# Tuning a nanobody against an Acinetobacter DUF6527 protein

The starting design is a 118-residue nanobody that rests its CDR2, CDR3 and nearby framework against a DUF6527 family protein from Acinetobacter, possibly just one domain of it. All structures here are computer models, and the effects on binding are predicted from their interfaces, not measured.

Target: MKVQDFDGWYEHKCPGCNELHFIAVDEPFENGQQWTFNRDVNKPTFSPSINIVGKCHYFIKDGFIQYCSDSKHELAGQTIELPDMG

Starting nanobody: EVQLQESGGGLVQAGGSLRLSCAASGSSISDKIMGWYRQAPGKQREVVAVIQTNGNTKYVDSVKGRFTISRDNAKNTVYLQMNSLKPEDTAVYYCNVLRLKIFVTLEWGKGTLVTVSS

Structure prediction before any mutation:
């Protein structure tokens, strides 16, 4: 599976940052941000985009991570398959 | 930027308890979301528990009811109370500042080894 539930948030690997990121789905983050999720852990889609300002900006659609060109890493502007969580 | 140092790991028999501490320096953790992660040999690092700035907590299902994350902002320290330990809990435990929507450097501690014997 490409995303994993964590008590109302979902976690995925980010190849561009080489780390794990959270996305708030069933419970919002403290700042009120919350995303929609298609409930498919093998071909996840989240909306809207995920933007870690100055670091990483992307969409996740149908199990692919689509990096925006303003991402601050080698995969900026590229689309790749989301890696499995383990 | 913040520097983190974990302590409190060790060898414990199944059913036992340990309390991990994560001392922070360099900046206050009072406005930061803090987490505990663990990494077993040959496995990927996994989130165990999170504590938000308002005190709300989250746990991975496998530790719910057994582990408790807490914070003491005056001591700039985060804790993980681990009860009813199982061999499956054997891992290096790391604390960290969670990265949600921020531009700050993510800081990991050096880790503290917890070994749970059967």
């Amino acid at each position: 599976m490409k995303v994993q539930d964590f008590d109302g948030w979902y976690e995925h690997k980010c190849p561009g940052c080489n780390e794990l990121h959270f996305i708030a789905v069933d419970e919002p983050f403290e700042n009120g941000q919350q995303w929609t999720f298609n409930r498919d852990v093998n071909k996840p889609t989240f909306s809207p985009s995920i933007n870690i300002v100055g670091k990483c900006h992307y969409f996740i659609k149908d199990g692919f991570i689509q990096y925006c060109s303003d991402s601050k890493h080698e995969l900026a502007g590229q689309t790749i398959e989301l890696p499995d969580m383990g | 930027e913040v520097q983190l140092q974990e302590s409190g790991g060790g060898l414990v028999q199944a059913g036992g308890s340990l309390r991990l501490s994560c001392a922070a320096s360099g900046s206050s953790i009072s406005d930061k979301i803090m987490g505990w992660y663990r990494q077993a040999p040959g496995k990927q690092r996994e989130v165990v528990a999170v504590i938000q700035t308002n005190g709300n907590t989250k746990y991975v299902d496998s530790v719910k009811g057994r582990f408790t994350i807490s914070r003491d902002n005056a001591k700039n320290t985060v804790y993980l109370q681990m009860n009813s330990l199982k061999p499956e809990d054997t891992a290096v435990y790391y604390c960290n500042v969670l990265r949600l929507k921020i531009f700050v450097t993510l800081e990991w501690g050096k880790g503290t080894l917890v070994t749970v014997s059967s």

Numbering runs sequentially along each chain, with no antibody scheme. Binder V47, V50, L98 and L100 cover an aromatic patch formed by target F6, W9, F22 and F29. Around it lie acidic target loops, where binder T53 hydrogen-bonds to E30, while K58 and K64 form salt bridges with E27 and D7, respectively.

Each candidate is compared with its parent, the best design so far.

## The CDR2 and CDR3 contacts

The first candidate combines T53→H and Y59→R, for a large predicted loss. In the parent, binder T53 makes both a backbone and a further hydrogen bond to target E30, and the backbone of Y59 bonds to target D7. The candidate has no reliable pose, so its contacts cannot be read. Histidine may fit poorly where the small threonine sits, but either change could be responsible.

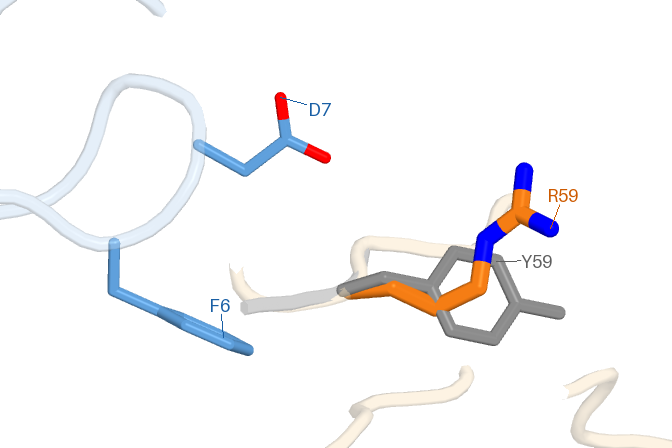
Y59→R near target F6 and D7, with the candidate laid onto the parent's pose, the old side chain gray, the new one orange and target residues blue. Only one of the repeated predictions is pictured each time, with dashes for its possible hydrogen bonds; the text follows the consensus of the predictions, so the two can differ.

R99→E with F103→Y scores above the parent. Binder R99 had a salt bridge to target E19 but also lay against the like-charged K55, whereas E99 makes no lasting contact. F103 touched target V53 and G54, while Y103 lies against W9 and F29 and hydrogen-bonds to the E30 backbone.

Other CDR3 contacts shift too: L100 trades target F22 and F29 for E30, K101 makes a backbone hydrogen bond to N31, and I102 reaches I52. Relieved repulsion and a better-seated aromatic ring are both plausible reasons. The two changes are kept.

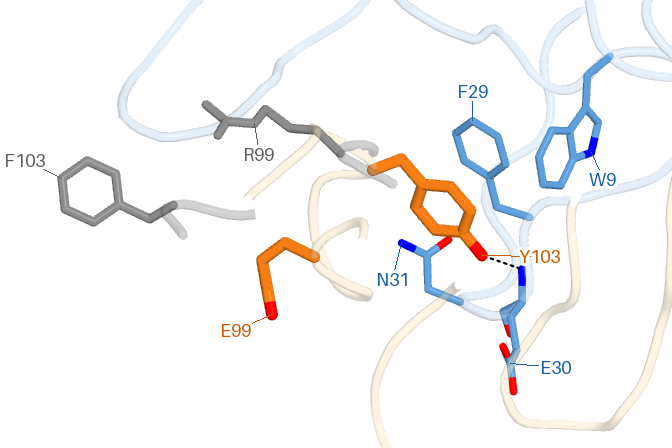
F103→Y and R99→E with target W9, F29, E30 and N31, the old binder laid onto the new pose.

Y59→S leaves the prediction about level and is not kept. The bond to target D7 survives, as it uses the binder's backbone, though binder V50 loses contact with target W9. The tyrosine ring seems dispensable.

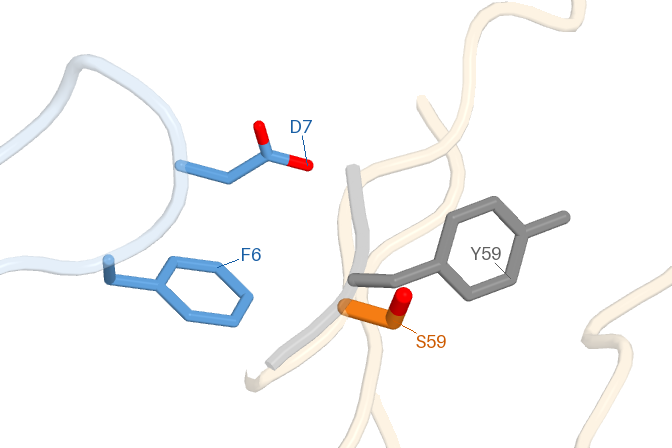
Y59→S beside target F6 and D7.

Pairing Y59→F with T105→I brings a predicted gain. F59 retains the backbone bond to target D7, and I105 grazes target E19 and L20, where threonine had no stable contact. Framework residue Y37 also gains a hydrogen bond to target E11 and packs against E11 and L20. The more hydrophobic isoleucine may help seat this edge, although the pair does not isolate its effect. Both changes carry forward.

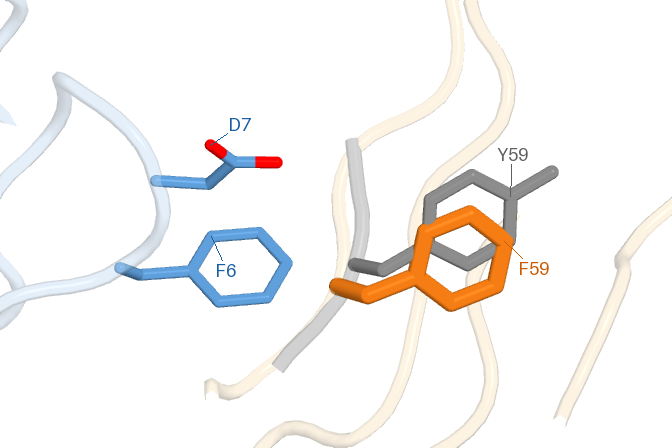
Y59→F beside target F6 and D7.

With I102→T alone, the design is expected to be a stronger binder, and it becomes the parent. Both side chains rest on target I52, so the contacts do not explain the gain. Threonine keeps the branched shape while being smaller and more polar, which might suit a partly exposed site.

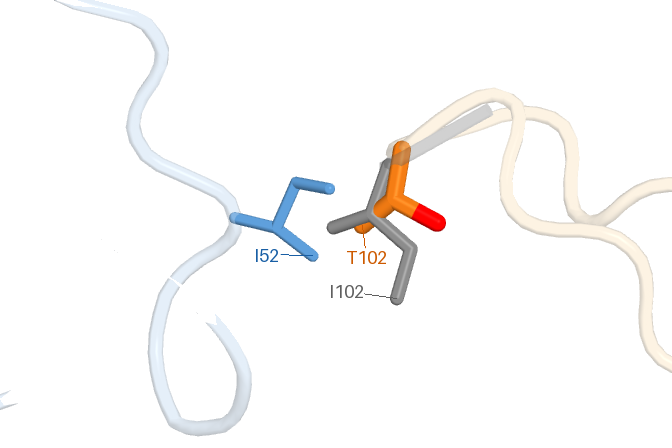
I102→T next to target I52.

## The backbone bond to target D7

F59→W together with T102→I scores far below the parent. The D7 bond and the packing on target I52 both persist, but binder K64 no longer packs against D7. Restoring isoleucine undoes a favorable change, and the bulky tryptophan may add a cost by disturbing its surroundings.

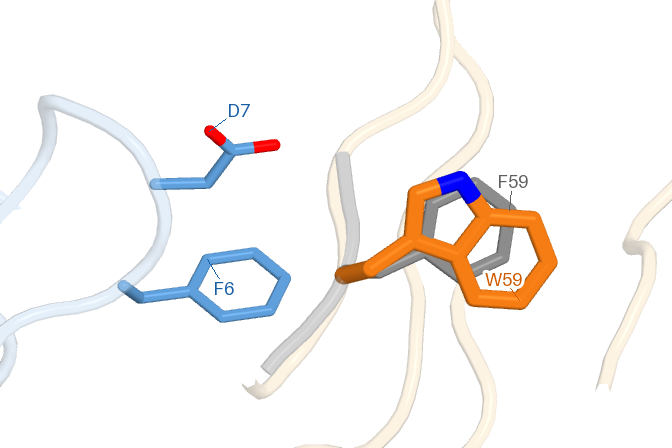
F59→W beside target F6 and D7.

N54→E plus F59→Y makes little predicted difference, and the parent stays. Y59 holds the same D7 bond. Like asparagine, E54 touches target E30, and new hydrogen bonds to that residue appear from the backbone of E54 and from binder Q52. However, two negative charges now sit close together, which may cancel the benefit.

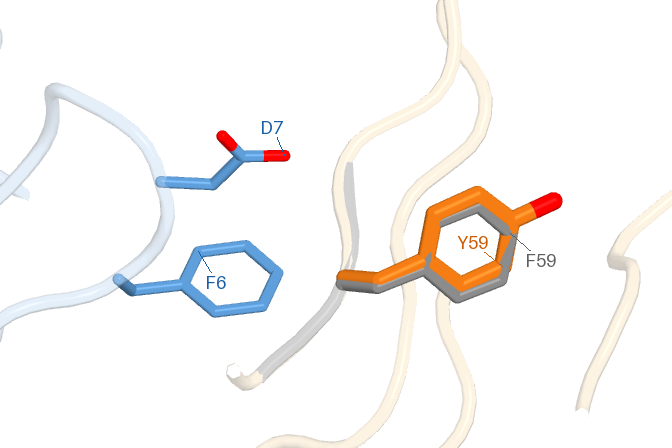
F59→Y beside target F6 and D7.

Combining F59→L and L98→I gives a predicted loss. The D7 bond is again intact, but I98 only brushes target F22, where leucine packed against it, and binder I105 loses its contact with target E19. Isoleucine branches closer to the backbone and may reach the ring less well.

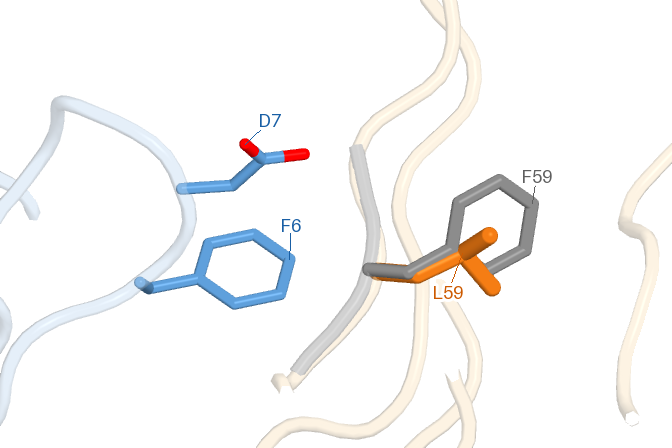
F59→L beside target F6 and D7.

## Around the aromatic patch

The candidate with I33→M and T57→Q is expected to be a weaker binder. In CDR1, I33 only skimmed target E30, while the longer methionine reaches W9 and F22. Position 57 stays in marginal contact with target D7. Meanwhile, binder V50 loses target W9 and Q52 loses its packing on E30, so methionine may be displacing useful contacts as it makes its own.

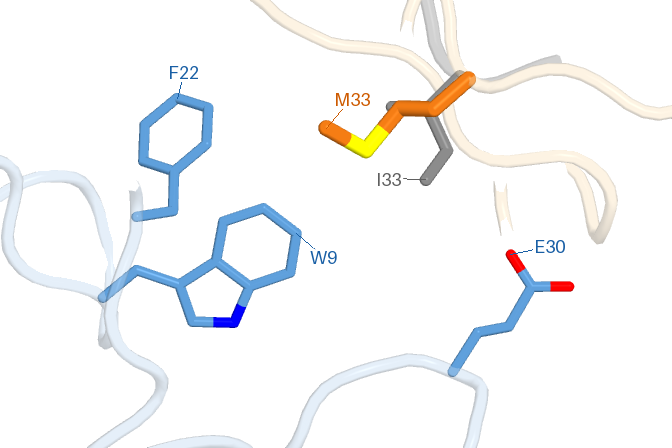
I33→M with target W9, F22 and E30.

I33→L scores about the same as the parent and is set aside. Leucine lightly touches target W9 as well as E30, apparently too little to matter.

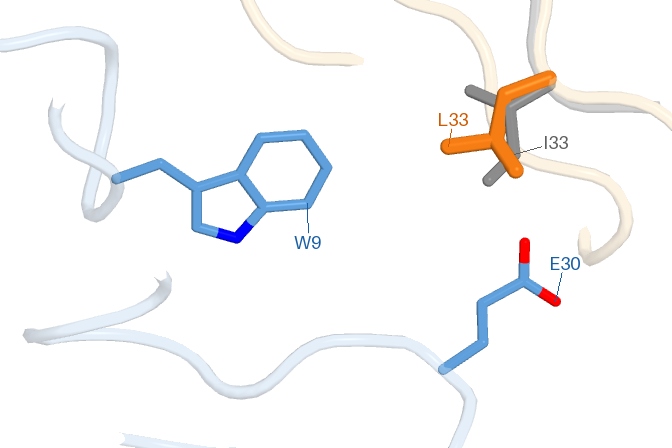
I33→L with target W9 and E30.

For L98→W with I105→V, the prediction is a loss. Tryptophan adds target W9 to the existing F22 contact, but the shorter valine no longer reaches target E19. Binder Y37 also loses its hold on target E11 and L20. Giving up that edge may outweigh the added aromatic packing, or the large ring may itself shift the fit.

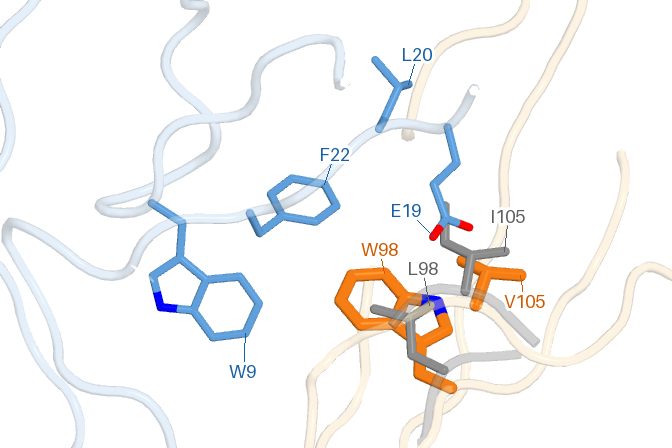
L98→W and I105→V with target W9, E19, L20 and F22.

I33→V and L100→D together score below the parent. Both positions lose touch with target E30, although binder N54 gains a backbone hydrogen bond to it. Three more contacts disappear: binder V50 with target F22, K101 with N31, and I105 with E19. An aspartate so near E30 is probably repelled, though the smaller valine could contribute.

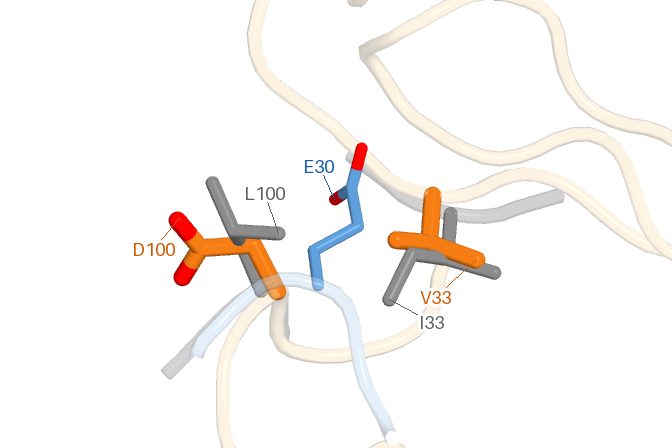
L100→D and I33→V near target E30.

## The rim of the interface

K58→R is predicted to be roughly neutral and is not adopted. Arginine preserves the packing on target F6, D7 and W9 and the hydrogen bond to the D7 backbone. It rests against E27 without lysine's salt bridge, suggesting that this ion pair is replaceable.

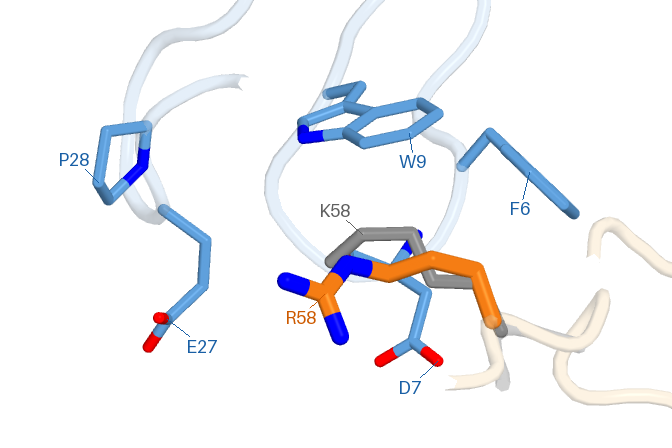
K58→R among target F6, D7, W9, E27 and P28.

A large predicted loss follows F59→H with I105→F. Histidine keeps the D7 bond, but F105 loses isoleucine's contact with target E19. Binder Y37 again lets go of target E11 and L20, while L100 picks up F29. Since the Y37 contacts vanish with both valine and phenylalanine at 105, they may depend on isoleucine's size and shape. Histidine's share of the loss is unknown.

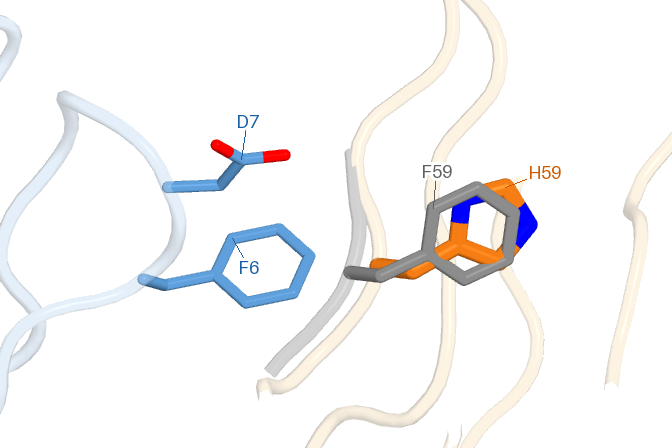
F59→H beside target F6 and D7.

N56→D scores level with the parent, which stays. Neither side chain makes a persistent target contact, which probably explains why the added charge is tolerated.

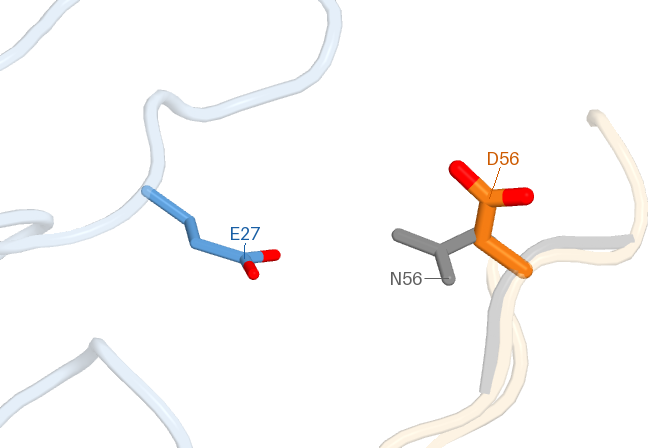
N56→D near target E27.

T57→N with L100→M also has little predicted effect and is not kept. Position 57 still just grazes target D7, and methionine brushes E30 and N31 where leucine packed on E30. A looser, uncharged side chain seems acceptable here.

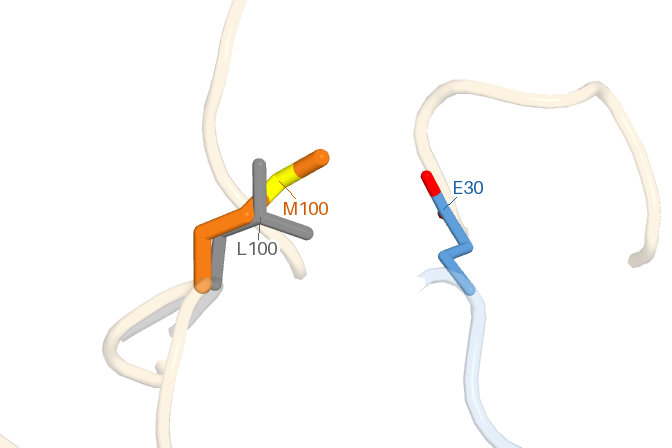
L100→M near target E30.

## What the target wants

The best design is the parent that emerged from I102→T, carrying Y59→F, R99→E, I102→T, F103→Y and T105→I. It scores far above the start, and its interface is modelled with confidence.

Final nanobody: EVQLQESGGGLVQAGGSLRLSCAASGSSISDKIMGWYRQAPGKQREVVAVIQTNGNTKFVDSVKGRFTISRDNAKNTVYLQMNSLKPEDTAVYYCNVLELKTYVILEWGKGTLVTVSS

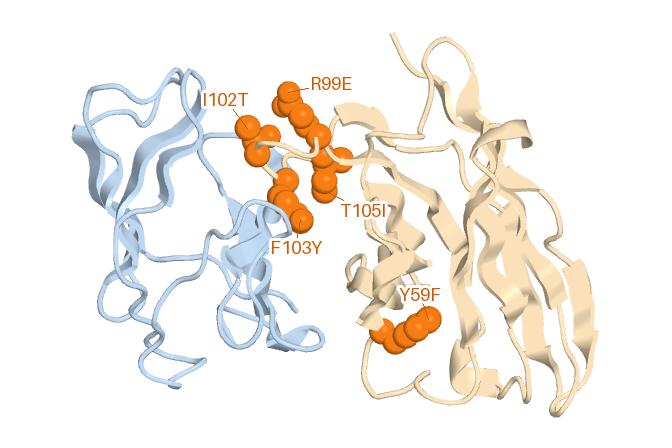
The final complex, with the target pale blue, the binder pale orange and side chains that differ from the start as orange spheres.

The predictions favor covering target F6, W9 and F22 with moderate-sized hydrophobic residues, here binder V47, V50 and L98. Y103 adds a ring against target W9 and F29 and a hydrogen bond to the E30 backbone, a gain seen only alongside E99. Threonine is preferred over isoleucine at 102, against target I52. Isoleucine at 105 goes with the Y37 contacts to target E11 and L20.

Along the acidic loops, the favored design keeps T53 bonded to target E30, a long basic side chain at 58, and K64 paired with D7. Position 59 binds through its backbone, and phenylalanine, tyrosine and serine all appear tolerated there.

The predictions argue against aspartate at 100, methionine at 33, histidine at 53, swapping out L98 or I105, and arginine, tryptophan, leucine or histidine at 59. Each of these comes from a paired change, so the individual blame is uncertain. New contacts are not enough when established ones are lost in exchange.